# Mutations in a minibinder against cysteine-rich KTR

The target is cysteine-rich KTR from Lachnoanaerobaculum.

Target sequence: MERKEENKIYSMPLLKNIGLQAVGKKGWKLTQCPVCGCKCFETPQARVLRDLKYVGMCTECMLRKRFCNKGVSNAN

Starting binder sequence: SDEREIIVLAAMLANVVDALKLSGGKDKDAKRELREITRKIRRFLRRAPKKRKRLIKKMKRVLRKTLGISDEEVDEILRKYLGI

The predicted pose of the binder on its target:
């Protein structure tokens, strides 16, 4: 029932895109996307967004949700 | 608030720029996210011409702190991705 015009989401880079080199990188935490379950990274760069209560999901899921949230952009 | 919005957008920009750097530019999802974020920032700045300089200054401050880079590198990011 809740309709938010602006989604409070941020992207978590996908392991398949970044590679295993990031697994040991300080401040980067391997996790699973809460939407699709794919392995992705929490980053220290997103701390500002986490403090503002934004929810992380992998970049692919974030892009899909953001596109749906903006489905009226060309119609108007 | 406008200042909160530019802080959020700048943080998102910093996050995607770092992902592109680590992937050597190969992360196609990050490239697409970058395009969306830069479009939003440009549109936002266009809507607020009287506040433009102040908002850019705040965005630069967020990028510098979040990425831990020099003012010169911040200016390069703005020029390269936002055309400012």
């Amino acid at each position: 029932m809740e309709r938010k015009e602006e989604n409070k989401i941020y992207s978590m880079p996908l392991l398949k895109n970044i590679g295993l080199q990031a697994v040991g990188k300080k401040g980067w935490k391997l996790t699973q996307c809460p939407v699709c379950g794919c392995k992705c990274f929490e980053t220290p760069q997103a701390r500002v967004l986490r403090d503002l209560k934004y929810v992380g999901m992998c970049t692919e899921c974030m892009l899909r949700k953001r596109f749906c949230n903006k489905g009226v952009s060309n119609a108007n | 608030s406008d200042e909160r919005e530019i802080i959020v957008l700048a943080a998102m920009l910093a996050n995607v720029v770092d992902a592109l750097k680590l992937s050597g530019g190969k992360d196609k999802d990050a490239k697409r996210e970058l395009r969306e974020i830069t479009r939003k920032i440009r549109r936002f700045l266009r809507r607020a011409p009287k506040k433009r300089k102040r908002l850019i200054k705040k965005m630069k401050r967020v990028l510098r702190k979040t990425l831990g880079i020099s003012d010169e590198e911040v200016d390069e990011i703005l020029r390269k991705y936002l055309g400012i």

All structures are computed, and each change in binding reflects how a prediction model rates that variant's interface, not a measurement.

## Glutamate 5 to arginine

Mutating binder glutamate 5 to arginine leaves predicted affinity essentially unchanged. Neither side chain at this first-helix position makes lasting contact with the target, which probably explains why reversing the charge matters little. The starting design remains the reference, the best design so far and the parent of the next mutant.

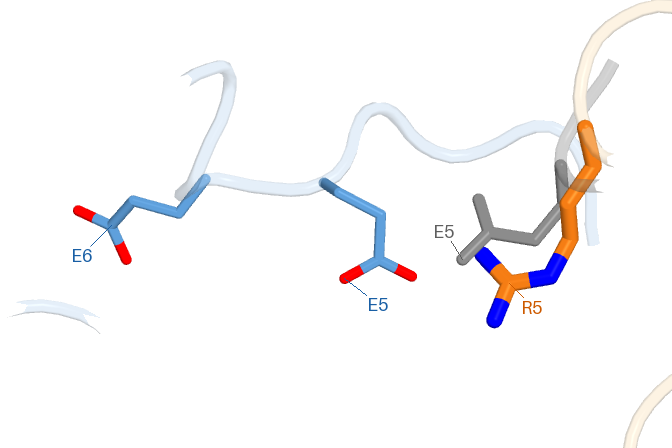
Glutamate 5 to arginine near target Glu5 and Glu6, with the old side chain gray, the new one orange and target residues blue. Dashes in these pictures mark polar contacts in a single prediction; some don't hold up in repeat predictions, and the text doesn't count them.

## Glutamate 36 to methionine and threonine 66 to histidine

With glutamate 36 changed to methionine and threonine 66 to histidine, predicted binding is stronger. In the binder's second helix, Glu36 has no stable partner, whereas Met36 lies against target Met62 and Arg66. In the third helix, His66 meets target Gln45, as the threonine does. The added nonpolar contact is a plausible source of the gain, but neither mutation is tested alone. Both enter the reference.

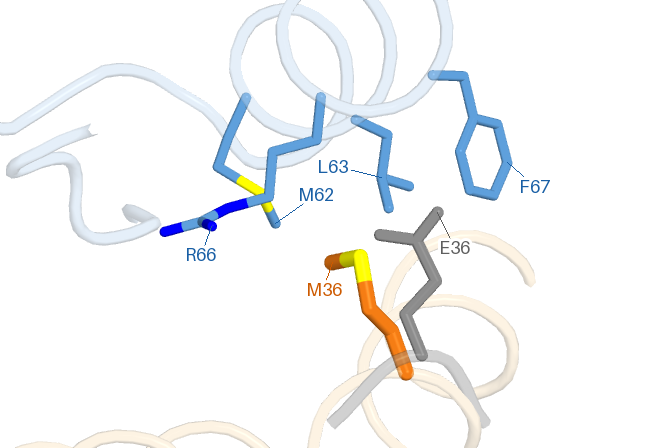
Glutamate 36 to methionine, with target Met62, Leu63, Arg66 and Phe67.

## Alanine 19 to phenylalanine

Predicted affinity is much lower for alanine 19 to phenylalanine. The first-helix alanine rests against target Pro13, and the ring extends that contact to Ser11 and Trp28. However, binder Asn15 loses its hydrogen bonds to target Ser11, suggesting that the extra bulk disturbs a close fit. The mutation is dropped.

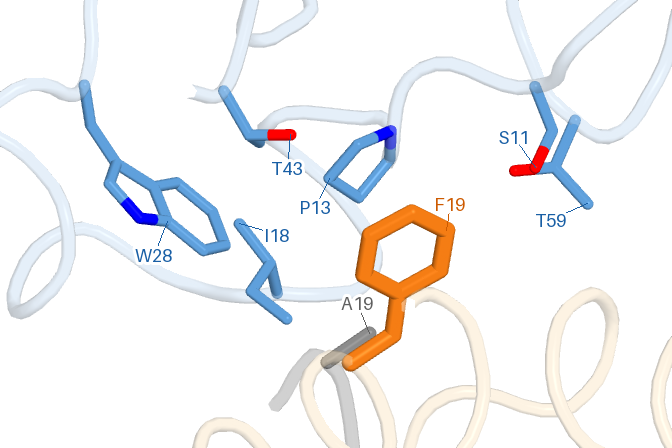
Alanine 19 to phenylalanine, with target Ser11, Pro13, Ile18, Trp28, Thr43 and Thr59.

## Aspartate 18 to glutamate

The aspartate 18 to glutamate mutant ranks higher. Asp18, in the first helix, touches target Trp28 and hydrogen-bonds to Gln45. Glu18 gives up that bond but lies against both residues and forms a salt bridge with target Lys25, apparently through its longer reach. Binder His66 also gains a backbone hydrogen bond to target Gln45. Glu18 joins the reference.

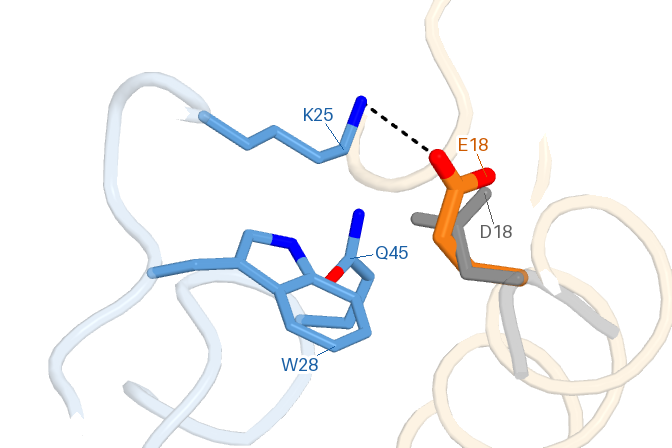
Aspartate 18 to glutamate, with target Lys25, Trp28 and Gln45.

## Alanine 14 to proline and glutamate 18 to arginine

Combining alanine 14 to proline with glutamate 18 to arginine makes predicted binding much weaker. Pro14 loses the alanine's contact with target Gln45. Arg18 hydrogen-bonds to that glutamine but gives up target Lys25 and Trp28. The binder shifts, and its Met12 leaves target Leu49 and Tyr54. A proline within the helix and a positive charge near the lysine could each be responsible, and neither is retained.

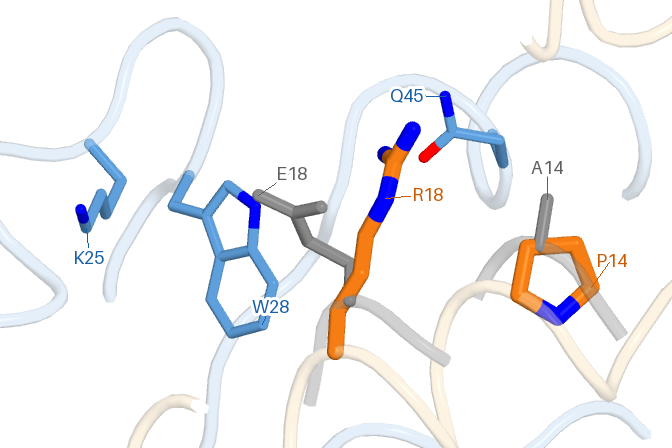
Glutamate 18 to arginine and alanine 14 to proline, with target Lys25, Trp28 and Gln45.

## Asparagine 15 to phenylalanine and methionine 36 to leucine

The mutant carrying asparagine 15 to phenylalanine and methionine 36 to leucine ranks far lower. Asn15, in the first helix, hydrogen-bonds to target Thr43 and Ser11, including the serine's backbone. Phe15 instead contacts target Tyr10, Gln45, Ala46 and Leu49. Leu36 loses target Arg66 and only grazes Leu63 and Phe67. The ring seems a poor substitute for the polar bonds, although the leucine may share the cost. The reference stands.

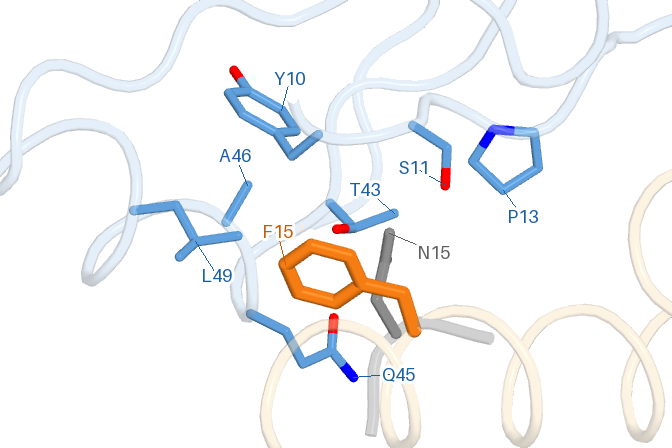
Asparagine 15 to phenylalanine, with target Tyr10, Ser11, Pro13, Thr43, Gln45, Ala46 and Leu49.

## Leucine 22 to tryptophan and glutamate 33 to valine

Leucine 22 to tryptophan, together with glutamate 33 to valine, gives much lower predicted affinity. In the first helix, Trp22 preserves the leucine's contacts with target Lys25 and Trp28 and its backbone hydrogen bond to Gln21, but loses Ile18. In the second helix, Val33 touches target Met62 and Leu63 but cannot make the glutamate's hydrogen bond to Ser11. Binder Asn15 also loses a bond to that serine. The pair is discarded, with the two effects unseparated.

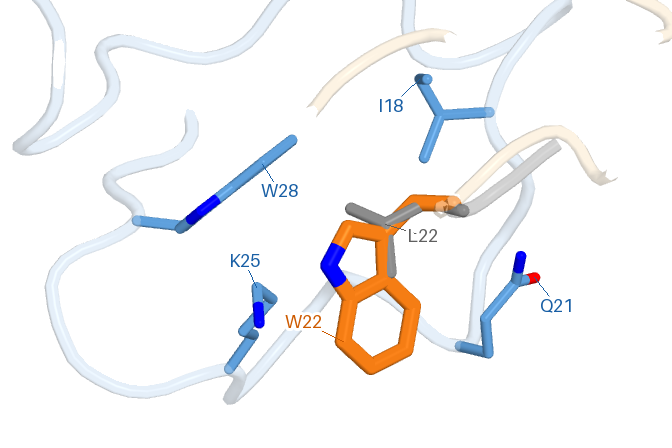
Leucine 22 to tryptophan, with target Ile18, Gln21, Lys25 and Trp28.

## Asparagine 15 to threonine and glutamate 33 to tyrosine

Predicted binding is weaker with asparagine 15 changed to threonine and glutamate 33 to tyrosine. Thr15 touches target Pro13 and hydrogen-bonds to Gln45 in place of Ser11 and Thr43. Tyr33 lies against target Ser11, Met62 and Leu63 without the glutamate's hydrogen bond. The new contacts appear not to make up fully for the lost bonds, and the reference is unchanged.

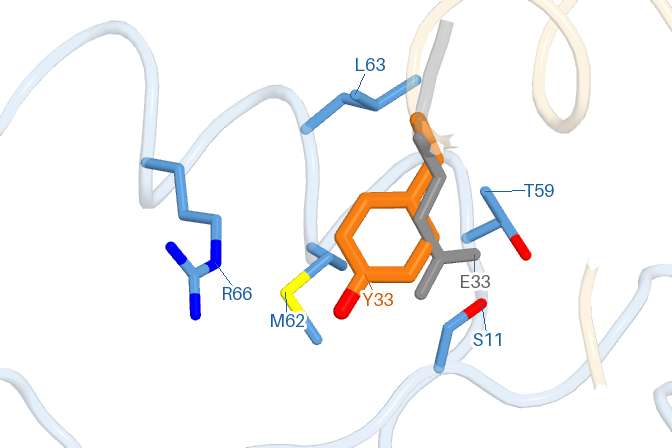
Glutamate 33 to tyrosine, with target Ser11, Thr59, Met62, Leu63 and Arg66.

## Serine 23 to phenylalanine and aspartate 27 to leucine

Changing serine 23 to phenylalanine and aspartate 27 to leucine yields a mutant that ranks far lower. In the reference, first-helix Ser23 only brushes target Asn17 and Ile18, while Asp27, in the following loop, hydrogen-bonds to that asparagine. The mutant cannot be placed reliably on the target, so crowding and loss of the bond remain conjectures. Neither mutation is kept.

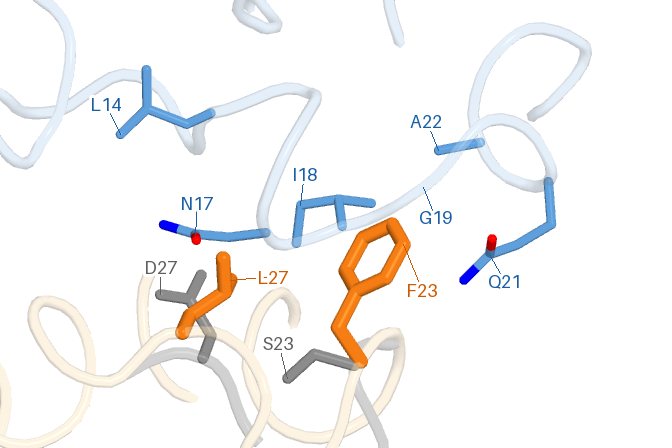
Serine 23 to phenylalanine and aspartate 27 to leucine, overlaid on the reference pose, with target Leu14, Asn17, Ile18, Gly19, Gln21 and Ala22.

## Lysine 40 to glutamate

Predicted affinity is higher for lysine 40 to glutamate. The second-helix lysine places a positive charge near target Arg66, whereas Glu40 forms salt bridges with both Arg66 and Arg3. Binder Glu5 now pairs with target Arg3 as well. Replacing repulsion with attraction is the likely explanation, and this mutant becomes the reference.

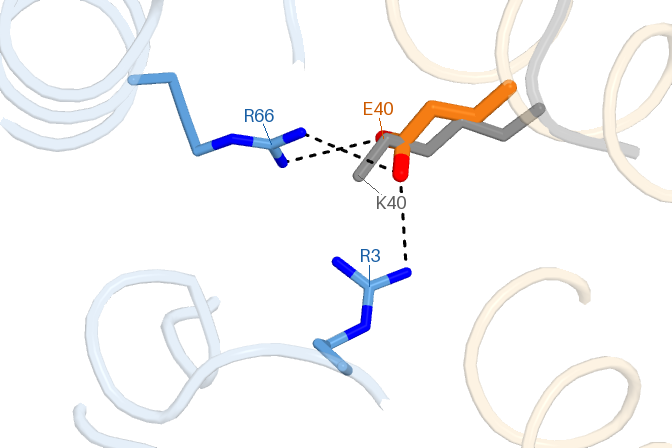
Lysine 40 to glutamate, with target Arg3 and Arg66.

## Glutamate 33 to alanine

Glutamate 33 to alanine makes predicted binding much weaker and is not adopted. Ala33 loses the hydrogen bond to target Ser11 and retains only faint contact with Thr59, Met62 and Leu63. Binder Asn15 again loses a bond to the serine. This single mutation suggests that Glu33 supplies both a polar partner and useful bulk. Valine and tyrosine supply only the bulk, consistent with the losses in their double mutants.

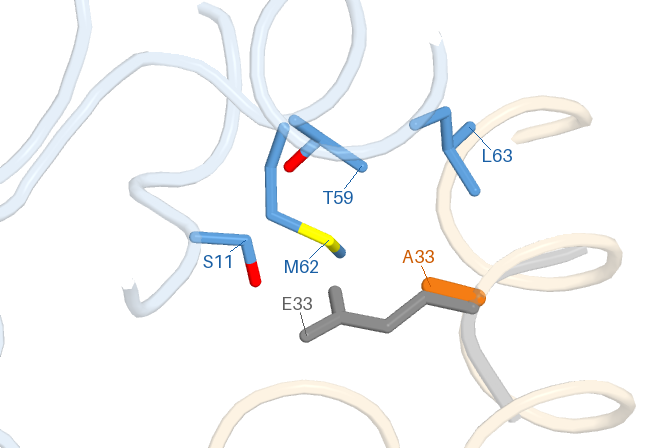
Glutamate 33 to alanine, with target Ser11, Thr59, Met62 and Leu63.

## Leucine 22 to proline

The leucine 22 to proline mutant ranks far lower. The binder adopts a different pose, in which Pro22 touches only target Lys25, losing Ile18, Trp28 and the backbone hydrogen bond to Gln21. Proline lacks the amide hydrogen that a helix uses, so backbone distortion is a plausible cause. The reference keeps its leucine.

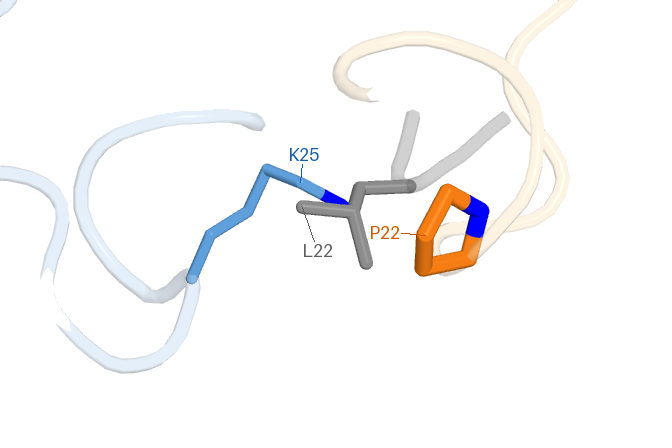
Leucine 22 to proline, with target Lys25 and the reference binder overlaid on the new pose.

## Leucine 22 to methionine

Leucine 22 to methionine has little effect on predicted affinity. Met22 keeps target Ile18, Trp28 and the backbone bond to Gln21, and exchanges Lys25 for Ala22. Binder Glu18 loses its salt bridge to target Lys25 at no evident net cost, so that bridge may be only part of the glutamate's benefit. The reference stays the same.

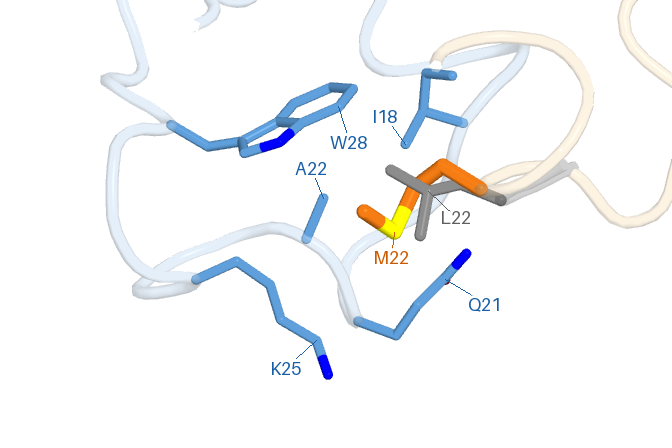
Leucine 22 to methionine, with target Ile18, Gln21, Ala22, Lys25 and Trp28.

## Alanine 19 to tryptophan and arginine 32 to threonine

For alanine 19 to tryptophan with arginine 32 to threonine, predicted binding is much weaker. Trp19 spreads beyond target Pro13 to Ser11, Met12, Ile18, Trp28 and Thr59, but binder Asn15 loses its bonds to the serine, as it does with Phe19. In the second helix, Arg32 lies along target Leu63 and Phe67, while the shorter threonine scarcely reaches Leu63. Crowding and lost contact may both contribute, and the pair is set aside.

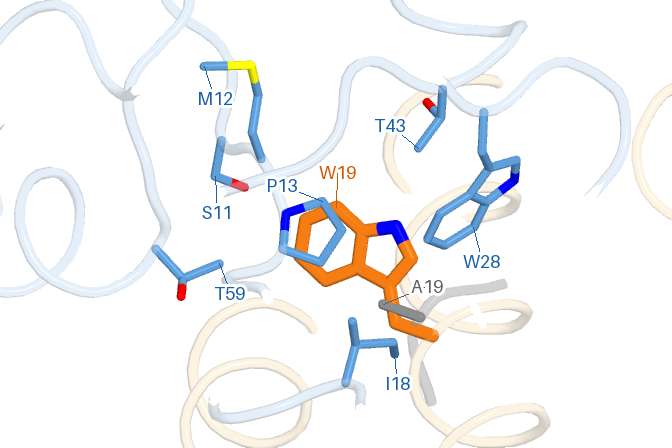
Alanine 19 to tryptophan, with target Ser11, Met12, Pro13, Ile18, Trp28, Thr43 and Thr59.

## Leucine 9 to glutamate and methionine 12 to isoleucine

Predicted affinity is much lower when leucine 9 becomes glutamate and methionine 12 becomes isoleucine, both in the first helix. Glu9 turns a marginal contact with target Arg3 into a salt bridge, but binder Glu5 loses its own. Met12 sits against target Leu49 and Tyr54, whereas the branched Ile12 only skims Leu49 and Arg3. Poorer hydrophobic contact may account for the loss, though this is not isolated. Neither mutation is carried forward.

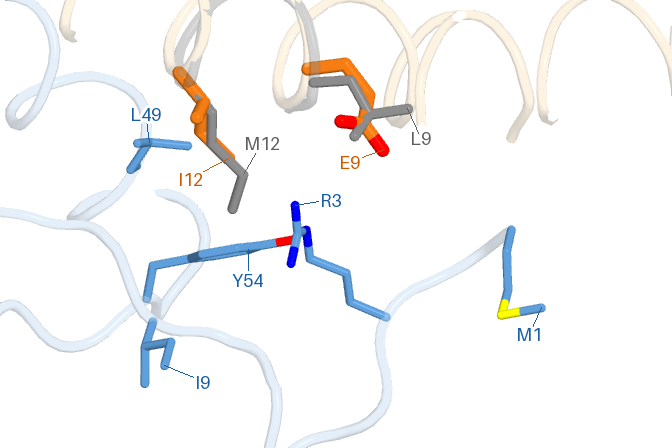
Methionine 12 to isoleucine and leucine 9 to glutamate, with target Met1, Arg3, Ile9, Leu49 and Tyr54.

## Aspartate 29 to proline

The aspartate 29 to proline mutant ranks about level with the reference and does not replace it. Pro29 loses the hydrogen bond to target Asn17, keeps Thr59 and adds Glu60. The position lies near the start of the second helix, where proline is often tolerated, and the lost bond appears dispensable.

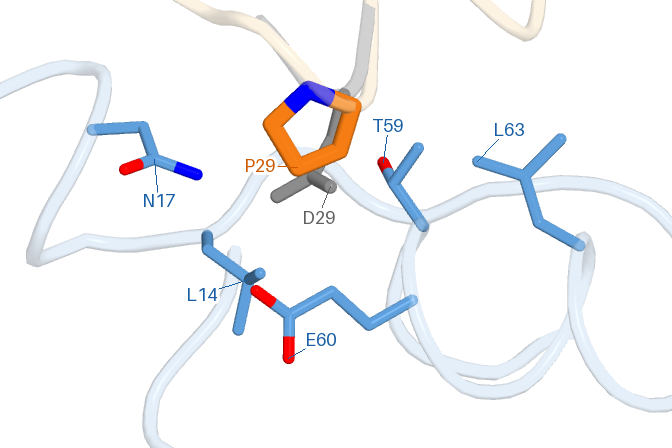
Aspartate 29 to proline, with target Leu14, Asn17, Thr59, Glu60 and Leu63.

## Leucine 22 to alanine

Predicted binding is about the same for leucine 22 to alanine, so the reference is retained. Ala22 loses target Lys25 but still touches Ile18 and Trp28 and keeps the backbone bond to Gln21. Together with the methionine and proline mutants, this suggests that an intact helix matters more here than a long side chain.

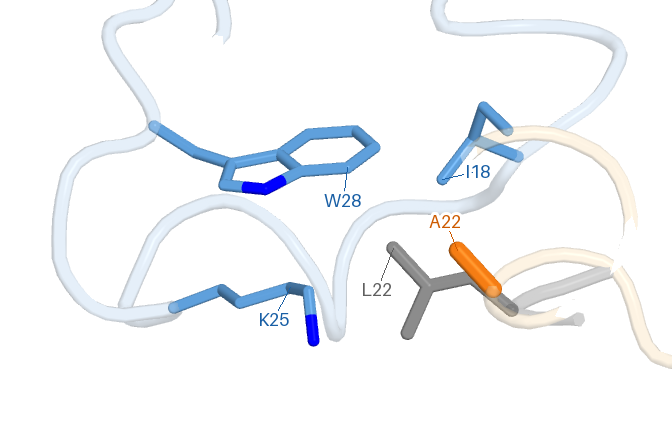
Leucine 22 to alanine, with target Ile18, Lys25 and Trp28.

## The final design and what the target favors

The best design carries aspartate 18 to glutamate, glutamate 36 to methionine, lysine 40 to glutamate and threonine 66 to histidine. It ranks far higher than the starting design, and its interface is predicted with confidence.

Final binder sequence: SDEREIIVLAAMLANVVEALKLSGGKDKDAKRELRMITREIRRFLRRAPKKRKRLIKKMKRVLRKHLGISDEEVDEILRKYLGI

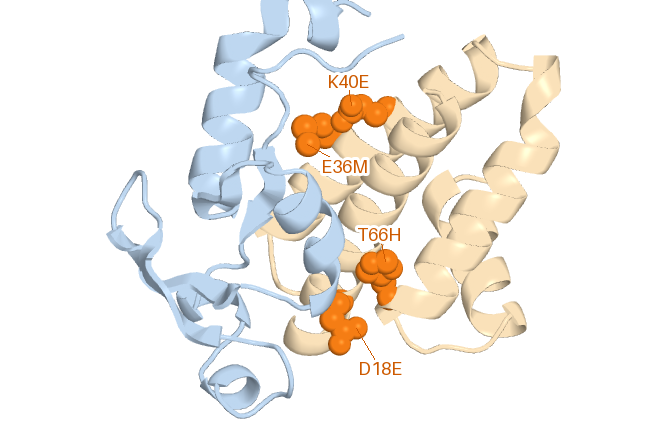
The final complex, with the target pale blue, the binder pale orange and the side chains that differ from the start as orange spheres.

The predictions favor a polar center around target Ser11, with binder Asn15 and Glu33 as hydrogen-bonding partners and a small alanine at binder position 19 against target Pro13. Every mutant altering one of these positions ranks lower, although only 19 and 33 are tested singly.

Around this center, the modelled interface uses nonpolar contact. Binder Val8, Ala11 and Met12 cover the patch formed by target Leu49 and Tyr54, while the long side chains of binder Arg32 and Met36 lie along the target helix spanning Met62 to Phe67. Acidic residues are favored opposite the target's basic ones, with binder Glu40 facing target Arg3 and Arg66, and binder Glu18 facing target Lys25. Binder His66 contacts target Gln45, but its own contribution is unresolved.

Binder position 22 accepts leucine, methionine or alanine, and position 29 accepts proline. The predictions argue against aromatic rings at 19, proline at 22, alanine at 33 and positive charge at 40. Less certainly, they disfavor proline at 14, arginine at 18, isoleucine at 12 and hydrophobic replacements at 23 and 27. Added contact is not favored when it costs the hydrogen bonds to target Ser11.